# Designing a minibinder against a DUF507 domain-containing protein

Let's begin with a tyrosine. It sits on a helix of our target, a DUF507 domain-containing protein from Clostridiaceae, and offers a binder both an aromatic ring to lean against and a hydroxyl for hydrogen bonding.

Here is the target, possibly a single domain of the protein: MDVESNSILINKDILEKVKTDVNKIKILSNEEEIKVIADEILLILEKRDLTTGKKIVEMTILDRIKQKMKDTTDKDLNVKLYILYRKLEDKKISEDEALRLFEIYVNSEYTEGYI

And here is our starting minibinder, 94 residues long: SYEEEFKNLREEFDYYEDEALELAKRIAREFDLNPPDEEDNNKYDRYLKRSFQLYFEVQDTEDIEVLRDAVEEIRELRDDLEELLERARRRRNQ

The predicted pose of the binder on its target:
């Protein structure tokens, strides 16, 4: 079985929110059993994957580009990201340059209906 | 040879894909100037989505018939995008 097929991509902000809420449950509970369960959840979230031995994987720049293409309604941005994806995958551009261009393109995103 | 034909077809795919993406950029600009109706908006999204799917099929395949079919389809998408661009330009000029 491929290690990649056993992994999921998690948004960093969502993961931090979950960790924060579990810590709140631990602090607010007077029940020792609940505190133990909360500690076990925090241990799991500390980037240990007992099934593969892998830590939680941050999204690659290719994954970020692909995800933004799915999420955006800006058609010009969508085409720019398509082209950027091809260049990076074909190794015609470095990851650092691709990240720089990605951030420039996303910062110029046009959102319909609210100016 | 098989290897040379495969290379030539991949280059042909890249050529039509590049043309399709250039047309898509122009259509996006036209849509900014004069927003499309729902039909043309959906066509654009469908054509771009299919183009990206074909890119992955071509990248992953070792089957020359898959590649030949992809070349034909990307060429048709390029033609479809050209027609869509003309429709968008006619709307702007009205």
């Amino acid at each position: 079985m491929d290690v990649e097929s056993n992994s999921i991509l998690i948004n960093k902000d969502i993961l931090e929110k979950v960790k924060t809420d579990v810590n709140k449950i631990k602090i607010l509970s007077n029940e020792e059993e609940i505190k133990v369960i909360a500690d076990e959840i925090l241990l799991i979230l500390e980037k240990r994957d007992l099934t593969t031995g892998k830590k939680i994987v941050e999204m690659t720049i290719l994954d970020r580009i692909k995800q933004k293409m799915k999420d955006t309604t800006d058609k010009d941005l969508n085409v720019k990201l398509y082209i950027l994806y091809r260049k990076l995958e074909d190794k015609k551009i470095s990851e650092d340059e691709a990240l720089r261009l990605f951030e420039i393109y996303v910062n110029s995103e046009y959102t319909e209906g609210y100016i | 040879s098989y290897e040379e034909e495969f290379k030539n077809l991949r280059e042909e795919f890249d050529y039509y894909e590049d043309e399709a993406l250039e047309l898509a950029k122009r259509i996006a600009r036209e849509f900014d100037l004069n927003p499309p109706d729902e039909e043309d908006n959906n066509k654009y999204d469908r054509y771009l989505k299919r183009s990206f799917q074909l890119y992955f099929e071509v990248q992953d395949t070792e089957d020359i018939e898959v590649l030949r079919d992809a070349v034909e389809e990307i060429r048709e998408l390029r033609d479809d995008l050209e027609e869509l661009l003309e429709r968008a330009r006619r709307r702007r000029n009205q």

Every structure and outcome we discuss is a computed prediction, unconfirmed by experiment.

That tyrosine is the target's Tyr82, and two binder helices meet it. The first brings Glu17 and Leu21, and the second brings Leu48, Ser51 and Phe52. To one side, the target's Lys75 touches the binder's Ala28, Phe31, Asn41, Tyr44 and Asp45. To the other, the target's Arg86 forms salt bridges with the binder's Glu17 and Asp18.

We compare each variant with the working design, the best one up to that point. All mutations are in the binder, and every residue I mention numbered 66 or above belongs to the target.

## Alanine 24 to glutamate, lysine 25 to arginine, phenylalanine 52 to leucine

With Glu24, Arg25 and Leu52, the variant ranks far lower than the starting design. Originally, Ala24 grazes the target's Val79, Lys25 rests against it, and Phe52 fits among Met69, Tyr82 and Tyr85. Losing that ring, or putting a charge beside a valine, could be costly. But the variant cannot be placed reliably on the target, so these remain guesses.

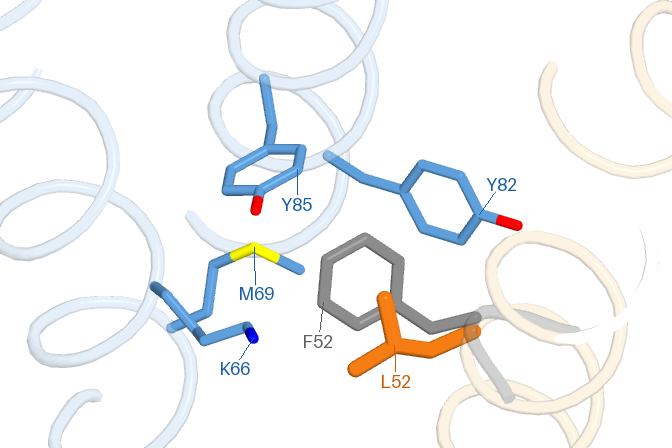
Phenylalanine 52 to leucine, overlaid on the earlier pose, with the old side chain gray, the new one orange, and the target's Lys66, Met69, Tyr82 and Tyr85 blue. Here and below, any dashes link polar atoms that lie close in one sampled model; only those that persist from model to model count as bonds in the text.

## Alanine 28 to glycine

Glycine at position 28 makes predicted binding much weaker. The alanine, on the first helix, lies against the target's Lys75 and Asp76, and without it no dependable binding arrangement emerges. Glycine removes the methyl group and tends to loosen helices, and either effect could matter here.

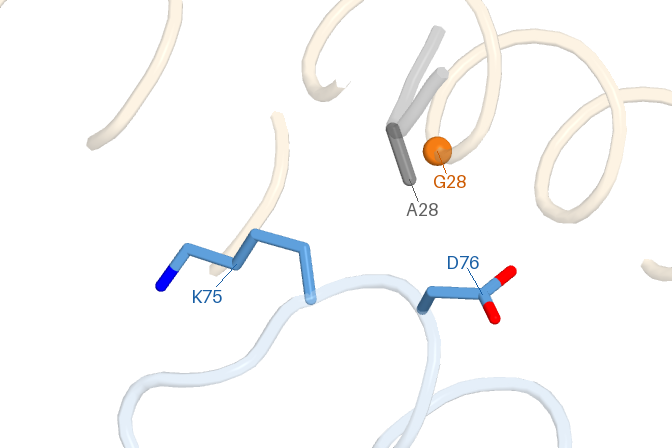
Alanine 28 to glycine, beside the target's Lys75 and Asp76.

## Alanine 28 to valine

With valine at the same position, the variant ranks higher. Val28 touches the same target residues as alanine, Lys75 and Asp76, so I infer that its extra carbons fill the space against them more fully. It enters the working design.

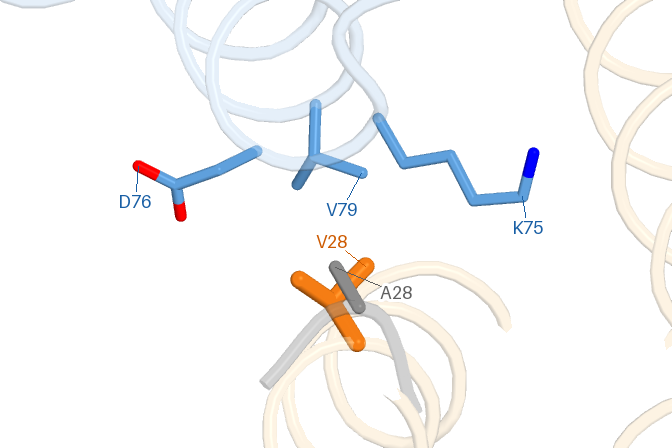
Alanine 28 to valine, with the target's Lys75, Asp76 and Val79.

## Aspartate 18 to tyrosine, valine 28 to arginine, aspartate 45 to tyrosine

Combining Tyr18, Arg28 and Tyr45 gives far weaker predicted binding. The aspartates had formed salt bridges, Asp18 with the target's Arg86 and Asp45 with Lys75, which neutral tyrosines cannot do. Arginine also puts a long, positive chain where valine met Lys75. Any of these might hurt, but the modelled complex is too uncertain to show new contacts.

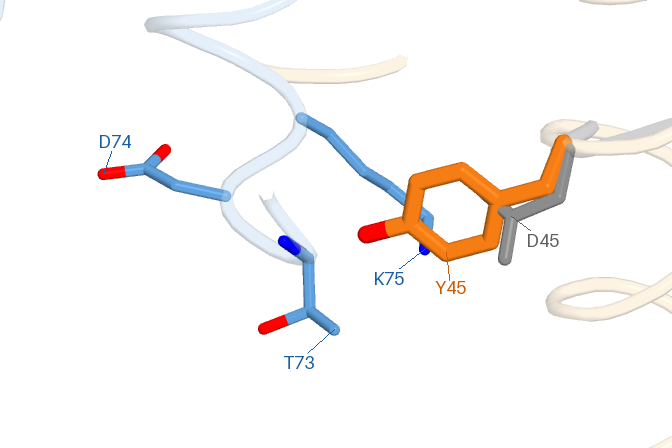
Aspartate 45 to tyrosine, overlaid on the earlier pose, near the target's Thr73, Asp74 and Lys75.

## Phenylalanine 52 to lysine

Put lysine at position 52, and the design ranks lower. Lys52 still touches the target's Tyr82 and finds a hydrogen bond to Asn78, but gives up the ring's contacts with Met69 and Tyr85. Along the same helix, Leu48 loses its packing against Tyr82 and Ser51 its hydrogen bonding. The phenylalanine seems to help seat this whole stretch, and it stays.

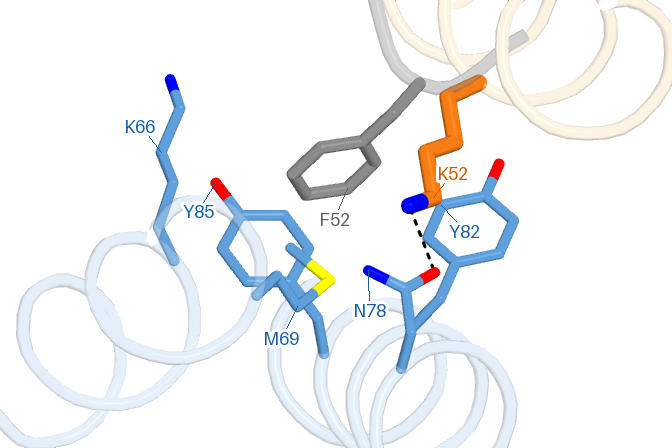
Phenylalanine 52 to lysine, among the target's Lys66, Met69, Asn78, Tyr82 and Tyr85.

## Lysine 25 to glutamine

Glutamine at position 25 makes predicted binding stronger. Both side chains reach from the first helix to the target's Val79 and Ile83, so the contacts alone don't explain the gain. A neutral amide may simply sit more comfortably beside those hydrophobic residues. We carry Gln25 forward alongside Val28.

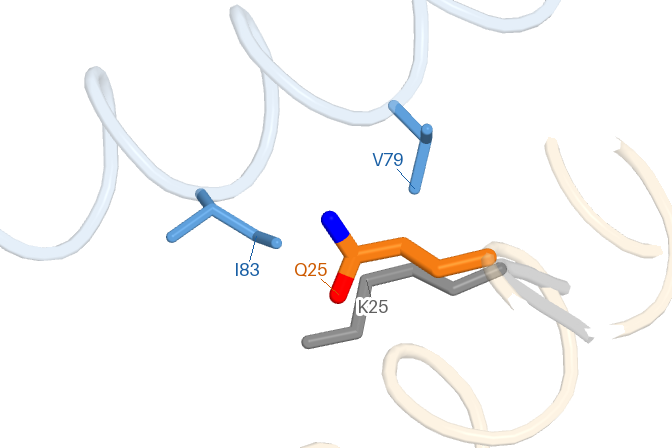
Lysine 25 to glutamine, beside the target's Val79 and Ile83.

## Asparagine 41 to serine

With serine at position 41, the ranking is essentially unchanged. Asparagine hydrogen bonds from the second helix to the target's Lys75, and serine does too, adding a bond that involves the backbone. Either small polar residue appears adequate, and the working design keeps Asn41.

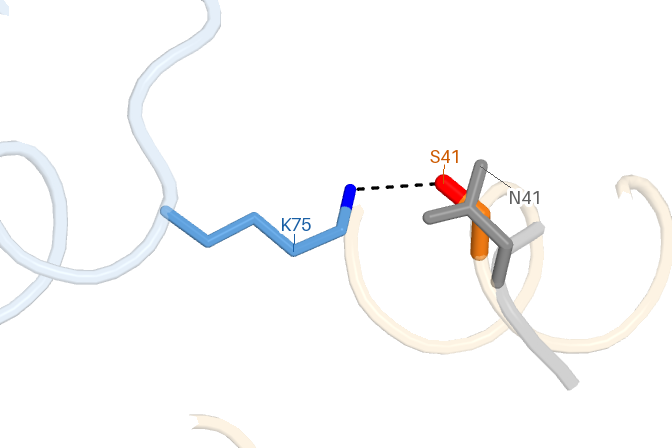
Asparagine 41 to serine, next to the target's Lys75.

## Aspartate 32 to glutamine, asparagine 41 to serine, tyrosine 55 to histidine

Together, Gln32, Ser41 and His55 rank higher, and all three join the working design. Gln32 brushes the target's Asp76, where aspartate had no steady contact, and Ser41 preserves the bond to Lys75. His55 retains tyrosine's contacts with Arg86 and Glu89, including the hydrogen bond to the glutamate, but leaves Tyr85. Elsewhere, the binder's Tyr44 bonds to the Lys75 backbone and Phe52 reaches Lys66.

Since serine alone made little difference, I suspect the removal of a negative charge near Asp76, or the smaller ring at 55. Neither is tested separately.

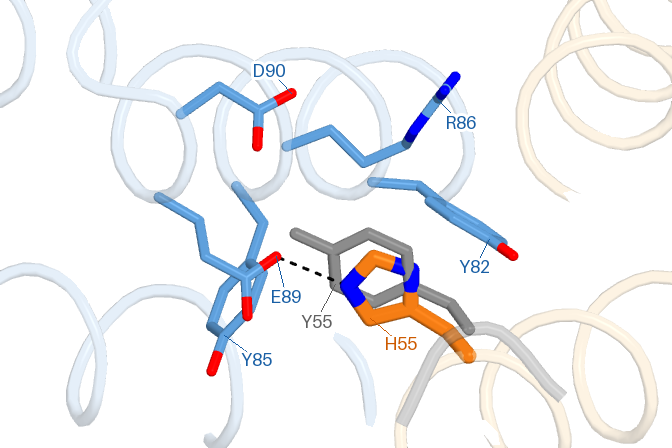
Tyrosine 55 to histidine, with the target's Tyr82, Tyr85, Arg86, Glu89 and Asp90.

## Aspartate 18 to glutamate

Glutamate at position 18 leaves predicted binding about level. Aspartate's salt bridge to the target's Arg86 dwindles to a glancing touch, and Leu21 and His55 stop pressing against that arginine. A new backbone hydrogen bond between the binder's Asp14 and Arg86 may compensate. We stay with Asp18.

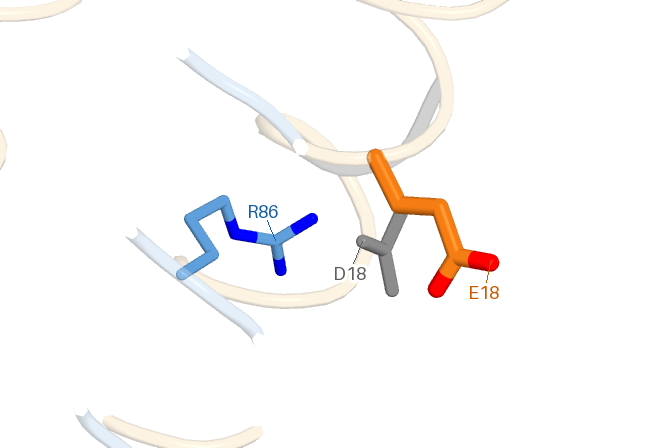
Aspartate 18 to glutamate, beside the target's Arg86.

## Valine 28 to aspartate, phenylalanine 31 to lysine, leucine 48 to alanine

The variant carrying Asp28, Lys31 and Ala48 ranks far lower. Val28 and Phe31 had covered the target's Lys75. Their replacements form salt bridges with Lys80 and Asp76 respectively, but Asp28 also sits near the like charge of Asp76. Ala48 meets Val79, whereas leucine met Tyr82.

The whole binder shifts, bringing its Asp18 close to the target's Asp90. Apparently the new salt bridges cannot repay the lost packing and added repulsion.

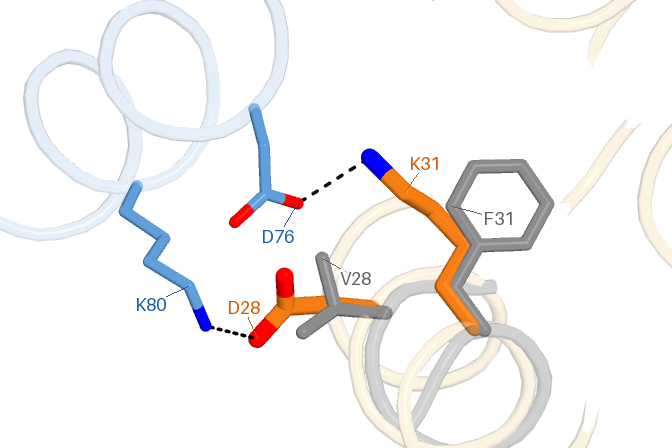
Valine 28 to aspartate and phenylalanine 31 to lysine, with the old binder overlaid on the new pose, near the target's Asp76 and Lys80.

## Phenylalanine 31 to isoleucine, tyrosine 44 to leucine, leucine 48 to glutamine

With Ile31, Leu44 and Gln48, predicted binding is much weaker. Both aromatic rings had rested on the target's Lys75. Now Ile31 has no lasting contact, and Leu44 only skims Val79. Gln48 touches Asn78, Val79 and Tyr82, but the binder's Glu17 and Leu21 let go of that tyrosine. Broad rings may suit the lysine's hydrocarbon stem, although the polar residue at 48 could share the blame.

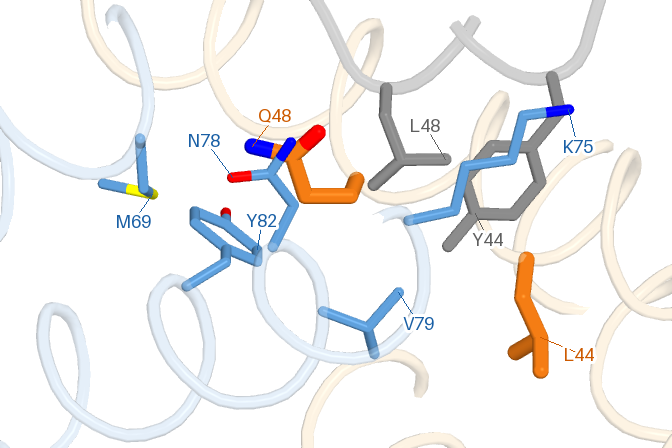
Leucine 48 to glutamine and tyrosine 44 to leucine, with the target's Met69, Lys75, Asn78, Val79 and Tyr82.

## Glutamate 17 to isoleucine, valine 28 to arginine, glutamine 59 to histidine

Bring in Ile17, Arg28 and His59, and the design ranks far lower. Ile17 still touches the target's Tyr82, but cannot reproduce glutamate's hydrogen bond to it or the salt bridge to Arg86. Arg28 pairs with Asp76, while nearby Phe31 loses Lys75. His59 has only faint contact with Glu89, where glutamine made a hydrogen bond. Lost polar bonds and crowding around position 28 are both plausible causes.

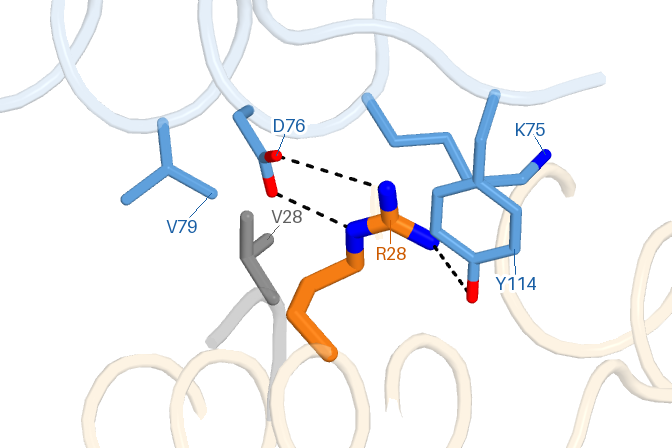
Valine 28 to arginine, among the target's Lys75, Asp76, Val79 and Tyr114.

## Leucine 21 to histidine, glutamine 32 to arginine, phenylalanine 56 to glutamine

His21, Arg32 and Gln56 together weaken predicted binding. His21 keeps leucine's neighbours on the target and adds a hydrogen bond to Arg86, and Arg32 gains a salt bridge with Asp76. However, Gln56 scarcely reaches Lys66 and Tyr85, which phenylalanine covered, and the binder's Tyr44 loses its bond to the Lys75 backbone. The new polar contacts, which compete with water, may be worth less than what is surrendered.

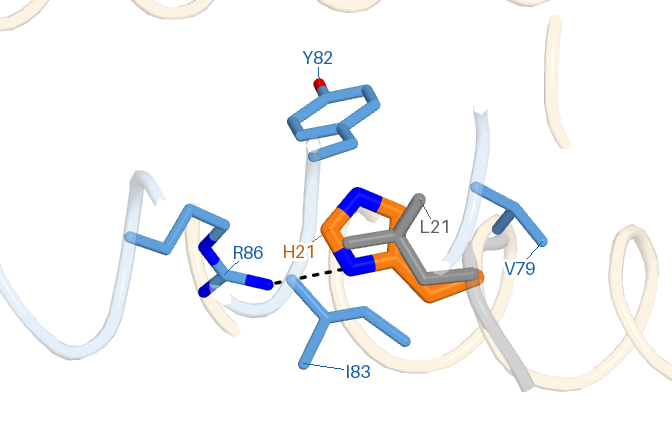
Leucine 21 to histidine, with the target's Val79, Tyr82, Ile83 and Arg86.

## Aspartate 14 to serine, tyrosine 47 to arginine, phenylalanine 56 to leucine

The variant carrying Ser14, Arg47 and Leu56 ranks higher and becomes the working design. Ser14 hydrogen bonds to the target's Arg86, which aspartate only grazed. Leu56 leaves Lys66 but keeps a hydrophobic surface against Tyr85. Position 47 has no stable target contact before or after.

Elsewhere, the binder's Gln59 trades its hydrogen bond to Glu89 for packing, Leu21 leaves Ile83, and Tyr44 loses its bond to the Lys75 backbone. These mixed changes don't single out a cause.

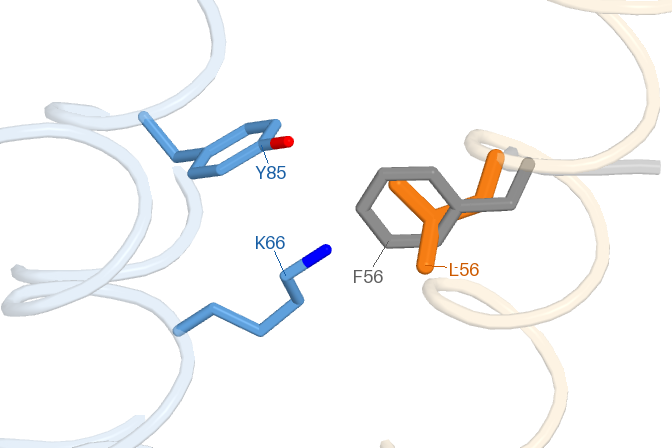
Phenylalanine 56 to leucine, beside the target's Lys66 and Tyr85.

## Serine 14 to aspartate, glutamine 25 to lysine, serine 41 to asparagine

Restoring the original Asp14, Lys25 and Asn41 hardly moves the ranking, so the working design stands. Position 14 loses its hydrogen bond to the target's Arg86, while Lys25 still lies on Val79 and Ile83, and Asn41 still bonds to Lys75. This suggests that Ser14 is dispensable, and that glutamine's earlier advantage either depends on context or is offset here.

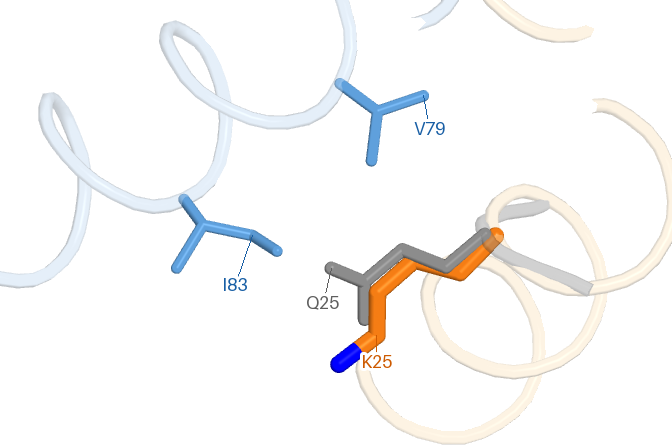
Glutamine 25 to lysine, next to the target's Val79 and Ile83.

## Glutamine 32 to glutamate

With glutamate at position 32, predicted binding is about the same, and Gln32 stays. A light touch on the target's Asp76 becomes a close approach of like charges, perhaps screened by water at the edge of the interface. That tolerance casts doubt on charge removal as the reason for the earlier gain involving this position.

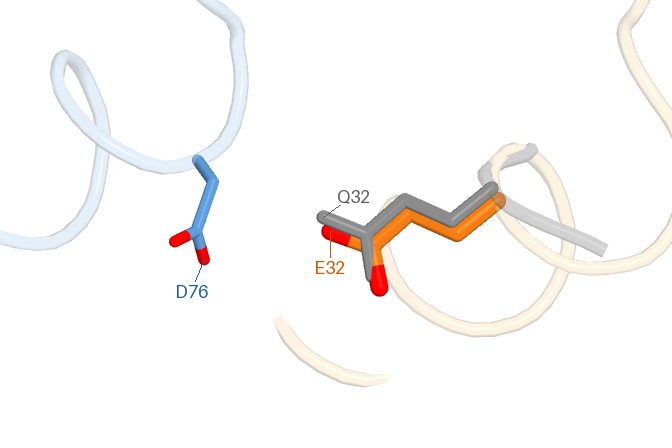
Glutamine 32 to glutamate, near the target's Asp76.

## The mutations together, and what the target wants

The best design overall is the one completed by Ser14, Arg47 and Leu56, which also inherits Gln25, Val28, Gln32, Ser41 and His55. It ranks far higher than the start, and its interface is predicted with confidence.

Here is its sequence: SYEEEFKNLREEFSYYEDEALELAQRIVREFQLNPPDEEDSNKYDRRLKRSFQLHLEVQDTEDIEVLRDAVEEIRELRDDLEELLERARRRRNQ

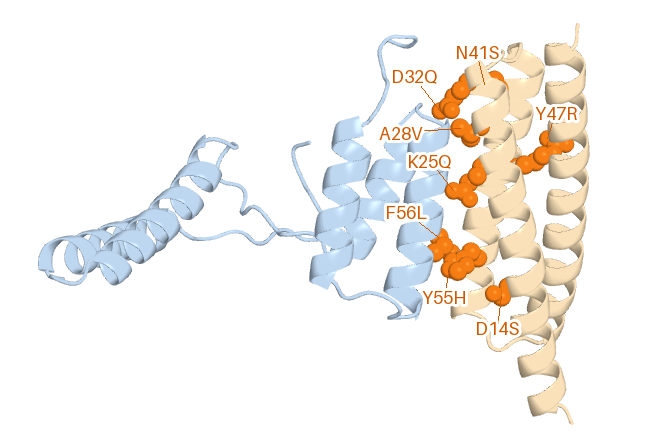
The final complex, with the target pale blue, the binder pale orange, and side chains that differ from the start as orange spheres.

So what do the predictions favor? Around the target's Tyr82, they favor hydrophobic packing from Leu21, Leu48 and Phe52, with hydrogen bonds from Glu17 and Ser51. Around Lys75, they favor a compact hydrophobic residue at 28, where valine outranks alanine and glycine falls far behind, along with rings at 31 and 44 and an acid at 45. Toward Arg86, Glu89 and Tyr85, the best design offers acids at 17 and 18, a hydrogen-bonding ring at 55 and a hydrophobic side chain at 56. Positions 14, 25, 32 and 41 accept more than one polar residue.

The evidence is clearest at 28 and 52, because most other preferences come from combined mutations. The predictions argue against charges at those two positions, and against giving up the packing around the target's Lys75, Tyr82 and Tyr85 for an extra salt bridge or hydrogen bond.